The target is a barrier-to-autointegration factor-like protein from Gadus: MATTTKKHADLVSEPLGRKRSDALPGIGNVLGERLVTNGFEKASMVVGQYMVLGKDEVRFNRWLHDTSGANNKQQYDCHKAIKEWTDSYM

The starting antibody Fv, with each chain numbered sequentially, is: VH: EVQLVQSGAEVKKPGSSVKVSCKASGGIFRKHLYSWVRQAPGQGLEWMGAIFLILDMTNYAQKFQGRVTITADESTSTAYMELSSLRSEDTAVYYCARSKDLGGPLDYWGQGTLVTVSS VL: NFMLTQPHSVSESPGKTVTISCTRSSGSIDSRYLQWYQQRPGSAPTTVIYEGSKRPSGVPDRFSGSIDSSSNSASLTISGLKTEDEADYYCQSLDVSPWHKIFGGGTKLTVL

Modelled complex:
Amino acid sequence: MATTTKKHADLVSEPLGRKRSDALPGIGNVLGERLVTNGFEKASMVVGQYMVLGKDEVRFNRWLHDTSGANNKQQYDCHKAIKEWTDSYM
Amino acid sequence: EVQLVQSGAEVKKPGSSVKVSCKASGGIFRKHLYSWVRQAPGQGLEWMGAIFLILDMTNYAQKFQGRVTITADESTSTAYMELSSLRSEDTAVYYCARSKDLGGPLDYWGQGTLVTVSS
Amino acid sequence: NFMLTQPHSVSESPGKTVTISCTRSSGSIDSRYLQWYQQRPGSAPTTVIYEGSKRPSGVPDRFSGSIDSSSNSASLTISGLKTEDEADYYCQSLDVSPWHKIFGGGTKLTVL
């Protein structure tokens, strides 16, 4: 059973709105800045990328690693929240 | 049955703006991506931008950034494209098109709206 | 940003086979986002191939699509050409930084 953080709870309980990428679980200040540099400044853009990759965990995690430098735990936390959000709202 | 019905042809002067509408039927409006694609006479297809309400996302092709505004009214299931500071080069047929998601094909197209910009 | 380059025109006789290429200028071509559209004069485009090689319902099996990673290109192949196949054909893909759709320049197919 996965442990829910405040970021996770905040993300999955509401529409994405104008949230920044560092509002995503697993994405802190450093990874968030790398995402901004690569054109993914908003959380909705990262969720959009998940959808573009066919909602495929492996492809999304590889992309997140290559684009932000996210480690395995950061990948897991981010993917889990995005999957839950898209399952609820989409 | 999915249908996209666009507003009628317009004749505009250089420097003005045009706003084209696209009324969608079939499916849940907020769960689909609505793109705008234009085609100048004798030319190819050019993607302008899109709106995806469920992601609260609007994206524009760099060429049109600053001149195009894409909006939607969920209550009427209508997408809009407004192009400002019109030039003669903006004479084109403007299509709205729907896709299921960000990566998929544009499966449904409106009938097109001819916008003519002349001095 | 990348470009998708298509030949300006191709022509072939009825009953023969034609192939239209679509070459991506940078980054690897990705079948998941690679579509082909047919546009007849005065009409909106229609999808003939999606995800590189899949046909929508109603598209004849003489239309096929493929990806060649070594040349970084996609191909639309139309066998058993019919006069009704005379149209403009566009490839289309997706750039993800930021996401936007990109069309190839289009290819006019003439069936002589």

Every structure here is computed, and every binding outcome is inferred from those structures rather than measured.

We begin by checking isoleucine in place of VL Leu94 in silico, and it looks like a wash. This CDR-L3 residue rests against the target's Val52 either way, so moving the branch in the side chain seems to matter little here. The starting design remains the current lead.

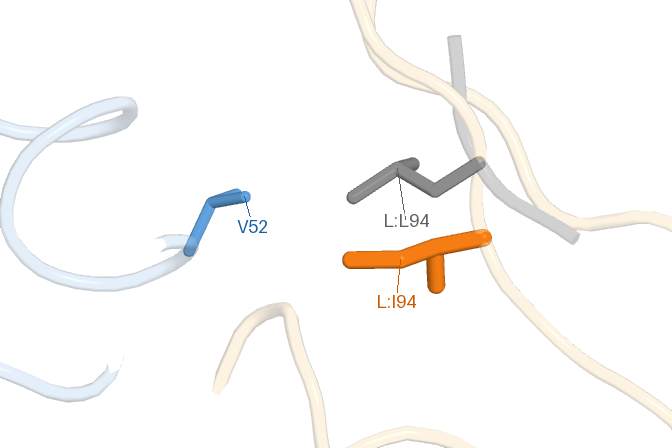
Isoleucine (orange) in place of VL Leu94 (gray), with the target's Val52 (blue). Throughout, dashed lines are the polar contacts of just the one model drawn; the description keeps to bonds found in a majority of the models.

For valine in place of VL Arg32, the model expects binding to rise sharply. The arginine, in CDR-L1, lies against the target's Arg59, positive charge beside positive charge. Valine keeps that contact without the charge, which probably relieves a repulsion. Elsewhere, VH Asp101 and VH Leu102 settle against the target's Met51, while VL Tyr33 loses its hydrogen bond to the backbone of target Val52. This variant becomes the current lead.

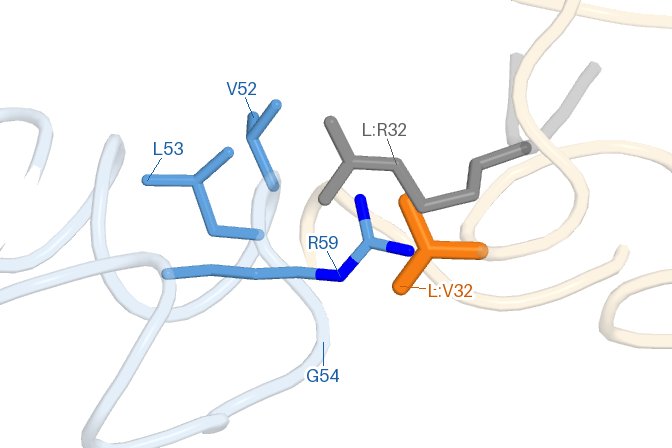
Valine in place of VL Arg32, with target Val52, Leu53, Gly54 and Arg59.

With serine in place of VH Gly104 and alanine in place of VL Asp30, one would expect tighter binding than the current lead offers. VH position 104, in CDR-H3, has no lasting target contact before or after. The alanine gives up a salt bridge to target Arg59, but its CDR-L1 neighbors rearrange: VL Ser31 gains a backbone hydrogen bond to that arginine, VL Val32 leaves it, and VL Tyr33 shifts from target Val52 to Gly54. We cannot credit either substitution alone, and both are carried forward.

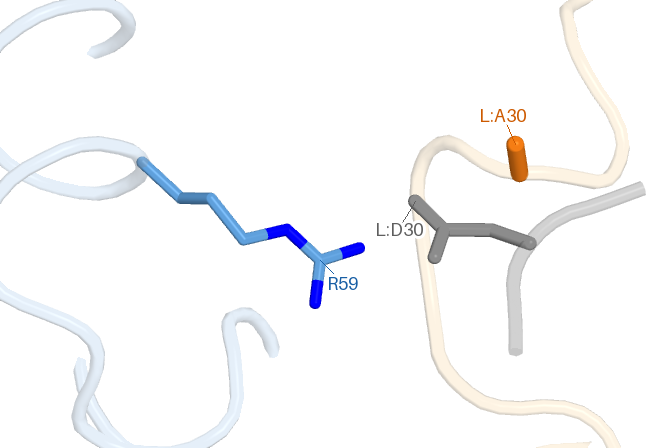
Alanine in place of VL Asp30, with target Arg59.

What threonine in place of VL Pro98 produces is weaker predicted binding. Neither residue makes a steady contact with the target, yet VL Ser31 loses its bond to target Arg59, and VL Tyr33 trades target Gly54 for a hydrogen bond to the Val52 backbone. VH Lys100 also comes near the target's like-charged Lys55. Proline restricts a backbone, so it may hold CDR-L3 in a shape that supports the surrounding loops. We keep the proline.

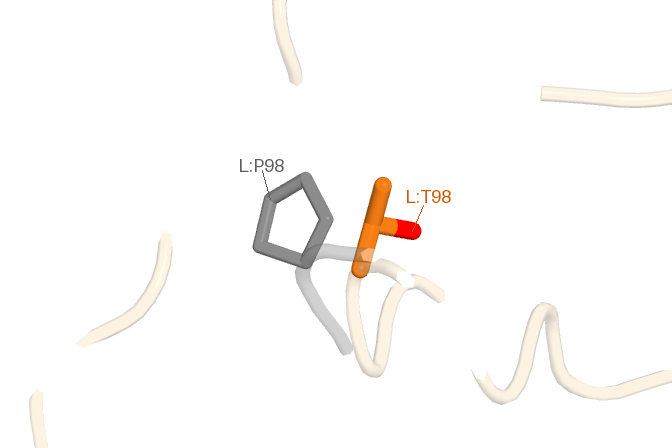
Threonine in place of VL Pro98, with the old binder laid onto the new pose and no target residue near enough to draw.

Modelled binding with isoleucine in place of VH Gly103 and threonine in place of VL Tyr33 is much weaker. The CDR-H3 glycine only grazes target Met51 and Val52, whereas isoleucine presses on Val52. Threonine gives up the tyrosine's contact with target Gly54 and scarcely reaches Val52. The salt bridge from VH Asp101 to target Lys55 goes, as does the VL Ser31 bond to target Arg59, although VH Asp56 gains a backbone hydrogen bond to target Lys42. Added bulk, the missing ring or both could be responsible, and neither substitution is kept.

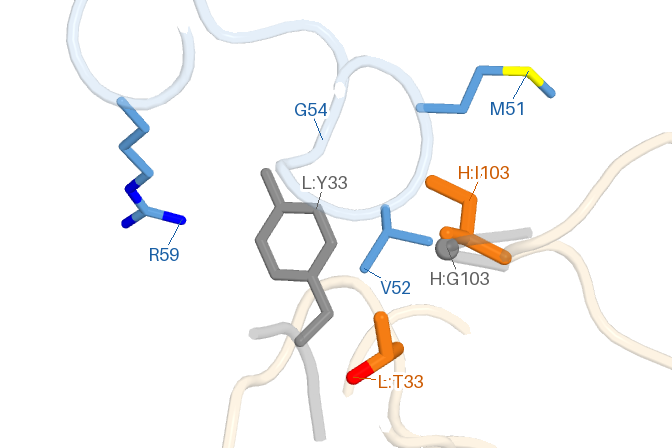
Isoleucine in place of VH Gly103 and threonine in place of VL Tyr33, with target Met51, Val52, Gly54 and Arg59.

Checked in silico, isoleucine in place of VL Val32 looks like a downgrade. In the current lead, the valine sits against target Val52, while isoleucine meets Leu53 and Arg59 instead. VL Ser31 loses its bond to target Arg59, VL Tyr33 moves from target Gly54 to Val52, and VL Val96 comes off that same valine. A single extra carbon seems enough to shift the fit, so valine stays.

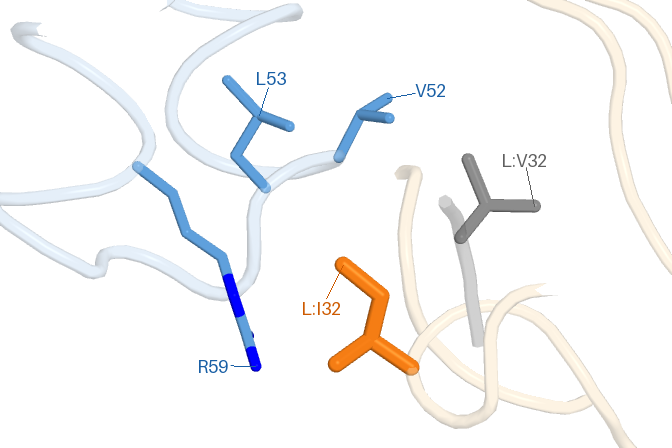
Isoleucine in place of VL Val32, with the old binder laid onto the new pose, beside target Val52, Leu53 and Arg59.

For alanine in place of VH Leu33, the model expects binding to hold. Neither side chain at this CDR-H1 position engages the target consistently, which may be why trimming it is tolerated. VH Leu55 picks up target Val47 and VL Trp99 picks up target Val52, with no evident net benefit. The current lead is unchanged.

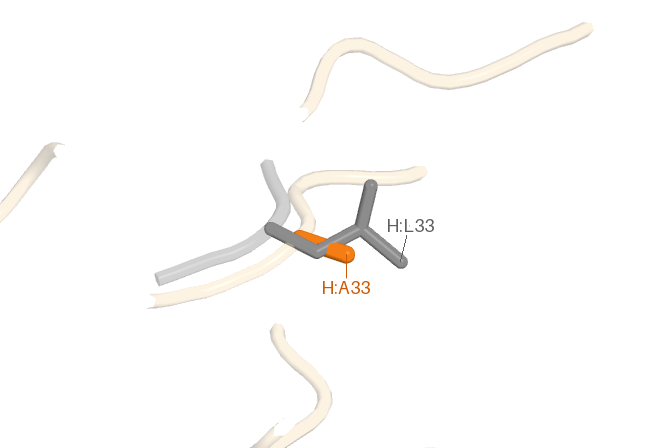
Alanine in place of VH Leu33, with no target residue close enough to show.

One would expect the variant with leucine in place of VH Phe52 and asparagine in place of VH Gly103 to bind far more weakly than the current lead. The phenylalanine ring, in CDR-H2, lies against target Met51 and Met90, whose flexible, sulfur-bearing side chains suit an aromatic partner. Leucine holds neither. The asparagine touches target Val52 and hydrogen-bonds to its backbone, but new contacts need not mean a better fit. The lost ring is a plausible cause, though this trial cannot separate the substitutions. Both are dropped.

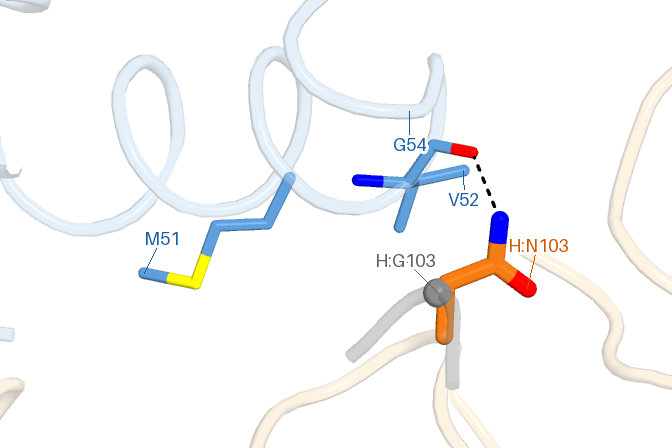
Asparagine in place of VH Gly103, with target Met51, Val52 and Gly54.

Tyrosine in place of VH Leu55 produces much weaker computed binding. This CDR-H2 leucine nestles among target Ser44, Met51 and Trp85, and makes a backbone hydrogen bond to that serine. The tyrosine variant cannot be placed reliably on the target, so we have no new contacts to trust. Perhaps a long ring with a polar tip fits poorly in this largely hydrophobic spot. Leucine stays.

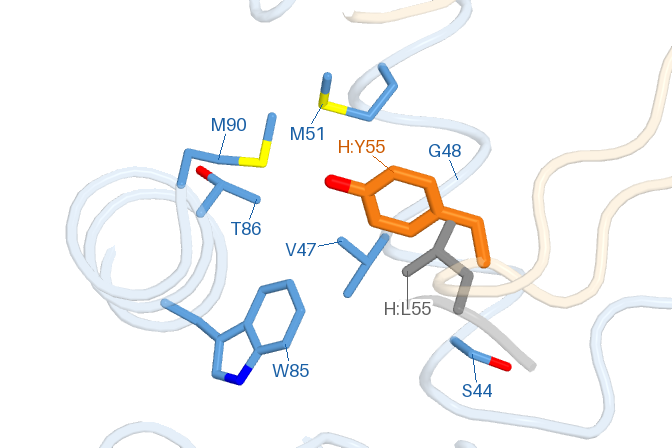
Tyrosine in place of VH Leu55, with target residues including Ser44, Val47, Met51 and Trp85.

Predicted binding with serine in place of VH Phe52 is far weaker. The small, polar serine loses the ring's packing against target Met51 and Met90, and nearby VH Leu55 no longer rests on target Ser44. This time the position changes alone, so we have more direct evidence that the phenylalanine matters, probably because it spans both methionines. The current lead keeps it.

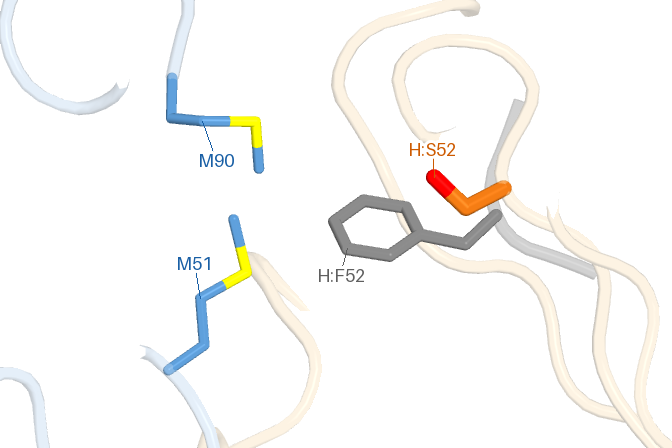
Serine in place of VH Phe52, with target Met51 and Met90.

We check phenylalanine in place of VH Leu55 together with glutamate in place of VL Ala30 in silico, and the pair looks like a large downgrade. Glutamate forms a salt bridge with target Arg59, which alanine only brushes. The new ring reaches target Val47, Gly48, Met51, Trp85 and Met90, but lacks the leucine's hold on Ser44. Meanwhile VH Phe52 loses both target methionines, and VH Ile54 loses target Tyr89. The ring may be displacing its own neighbors, though the glutamate's share is unknown. Neither goes forward.

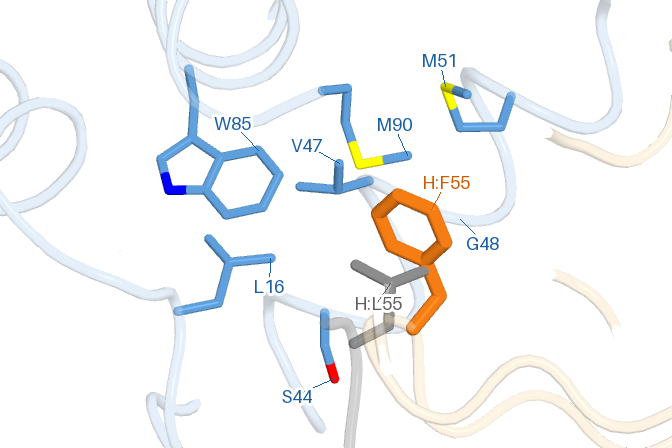
Phenylalanine in place of VH Leu55, with target residues including Ser44, Met51, Trp85 and Met90.

For glutamine in place of VL Val32, the model expects binding to fall steeply. Valine's packing against target Val52 gives way to a glancing touch on Arg59. As with isoleucine here, VL Ser31 loses its bond to target Arg59 and VL Tyr33 slips from target Gly54 to Val52. Arginine, isoleucine and glutamine all trail valine, suggesting that this position favors something both compact and nonpolar. We stay with valine.

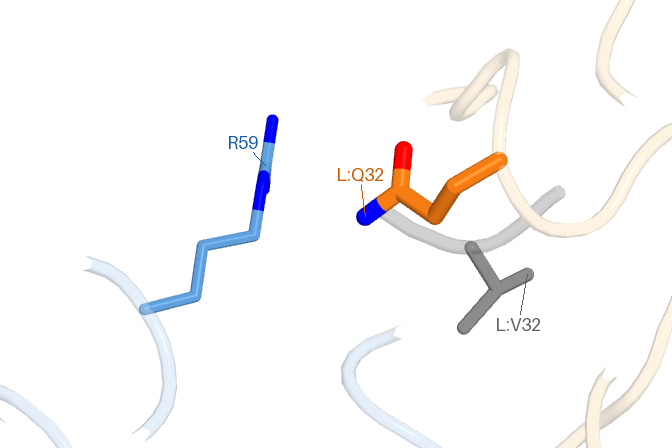
Glutamine in place of VL Val32, with the old binder laid onto the new pose, beside target Arg59.

With asparagine in place of VH Leu55, one would expect a far weaker grip on the target. The leucine's contacts with target Ser44, Met51 and Trp85 have no dependable counterpart, because the variant's placement is uncertain. Asparagine is close to leucine in size but polar. Taken with the aromatic variants, that suggests the site needs hydrophobic character as well as a suitable shape. The current lead stands.

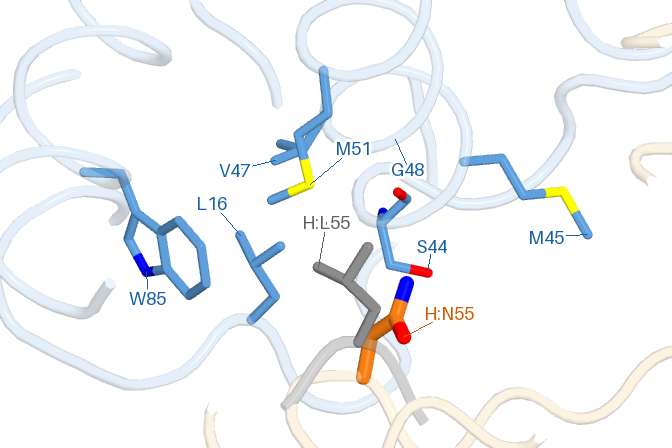
Asparagine in place of VH Leu55, with the variant laid onto the earlier design's pose, near target Ser44, Val47, Met51 and Trp85.

What arginine in place of VL Trp99 produces is much weaker modelled binding. The CDR-L3 tryptophan only skims target Val52. Arginine lies against target Gly48 and Val52, and hydrogen-bonds to Gln49 and the backbone of Met45, so the contacts alone do not explain the result. Partly burying a charge may be costly, or the tryptophan may support the antibody's own loops. The tryptophan is retained.

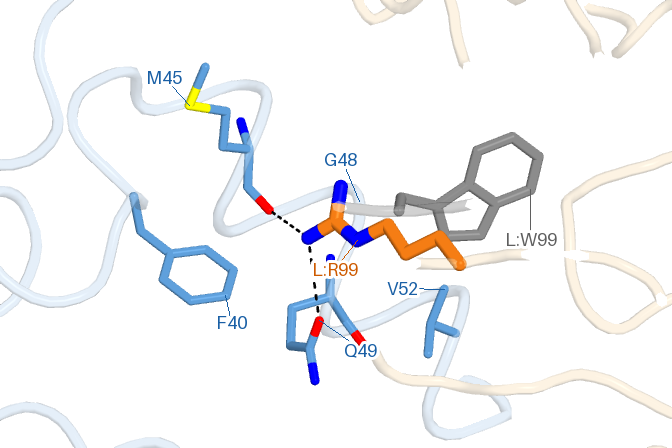
Arginine in place of VL Trp99, with target Phe40, Met45, Gly48, Gln49 and Val52.

With isoleucine in place of VL Leu94, now tried on the current lead, predicted binding is stronger. Both side chains again rest on target Val52, so the contacts offer no explanation. This substitution makes no clear difference in the starting design, and the intervening changes may have altered how its shape fits. The isoleucine variant becomes the current lead.

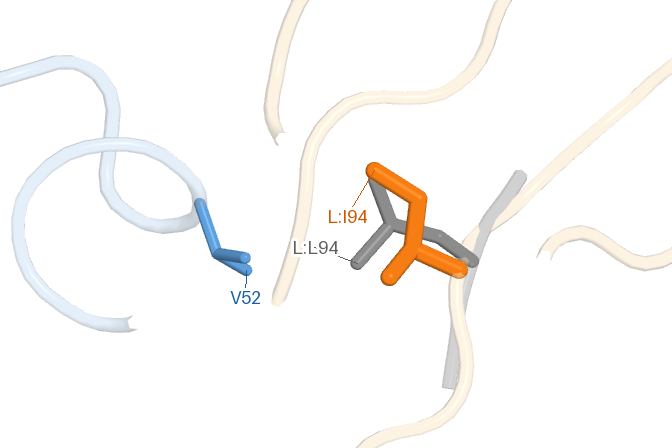
Isoleucine in place of VL Leu94, with target Val52.

Checked in silico, phenylalanine in place of VL Tyr33 looks like a wash. The ring stays against target Gly54 and also meets Leu53. The tyrosine's hydroxyl therefore seems dispensable in this arrangement, and the current lead stays as it is.

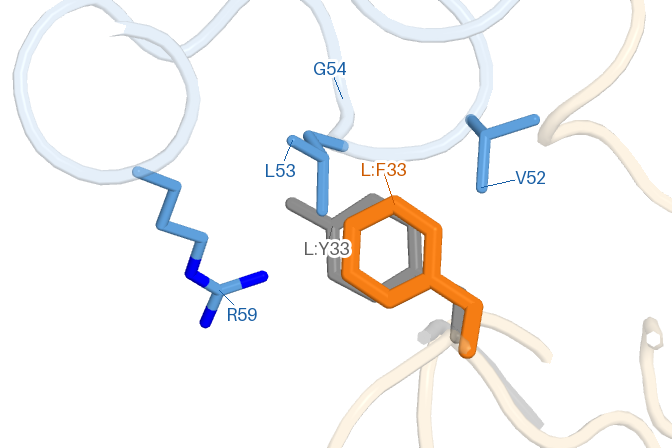
Phenylalanine in place of VL Tyr33, with target Val52, Leu53, Gly54 and Arg59.

The best design overall carries serine in place of VH Gly104, alanine in place of VL Asp30, valine in place of VL Arg32 and isoleucine in place of VL Leu94. It is predicted to bind far better than the start, and its interface is modelled with confidence.

Its sequence is: VH: EVQLVQSGAEVKKPGSSVKVSCKASGGIFRKHLYSWVRQAPGQGLEWMGAIFLILDMTNYAQKFQGRVTITADESTSTAYMELSSLRSEDTAVYYCARSKDLGSPLDYWGQGTLVTVSS VL: NFMLTQPHSVSESPGKTVTISCTRSSGSIASVYLQWYQQRPGSAPTTVIYEGSKRPSGVPDRFSGSIDSSSNSASLTISGLKTEDEADYYCQSIDVSPWHKIFGGGTKLTVL

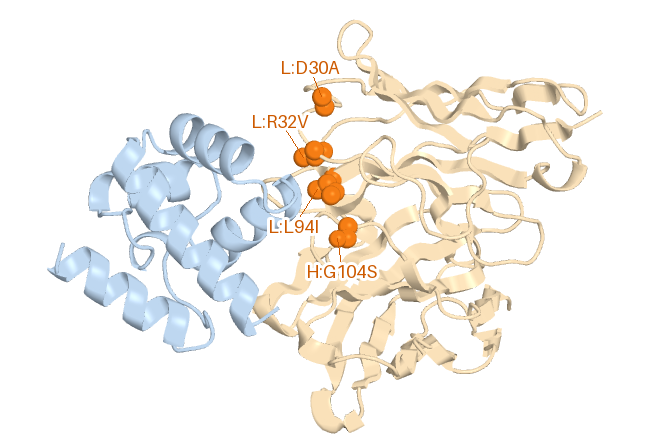
The whole final complex, with the target pale blue, the binder pale orange and the side chains that differ from the start as orange spheres.

So what does this target want from a binder? The predictions favor closely fitted hydrophobic side chains around the helix bearing its Met51 and Val52. In VH, that means an aromatic ring at position 52 across target Met51 and Met90, with VH Ile54 also on Met90, and a leucine at position 55 against target Ser44, Val47, Met51 and Trp85. VH Leu102 covers target Gly48 and Met51. From the other chain, VL Val32, Ile94 and Val96 gather around target Val52, while either tyrosine or phenylalanine at VL position 33 covers target Gly54.

Polar contacts complete the favored interface: a salt bridge from VH Asp101 to target Lys55, a backbone hydrogen bond from VL Ser31 to target Arg59, and a hydrogen bond from VL Ser97 to the backbone of target Asn38.

The predictions disfavor a positive charge or anything larger than valine at VL position 32, loss of the ring at VH position 52, and polar or aromatic replacements for VH Leu55. They favor keeping VL Pro98 and Trp99, although these hardly touch the target, and perhaps VH Gly103, which is only ever changed alongside another residue. Above all, they favor preserving the fit of neighboring residues over simply adding contacts.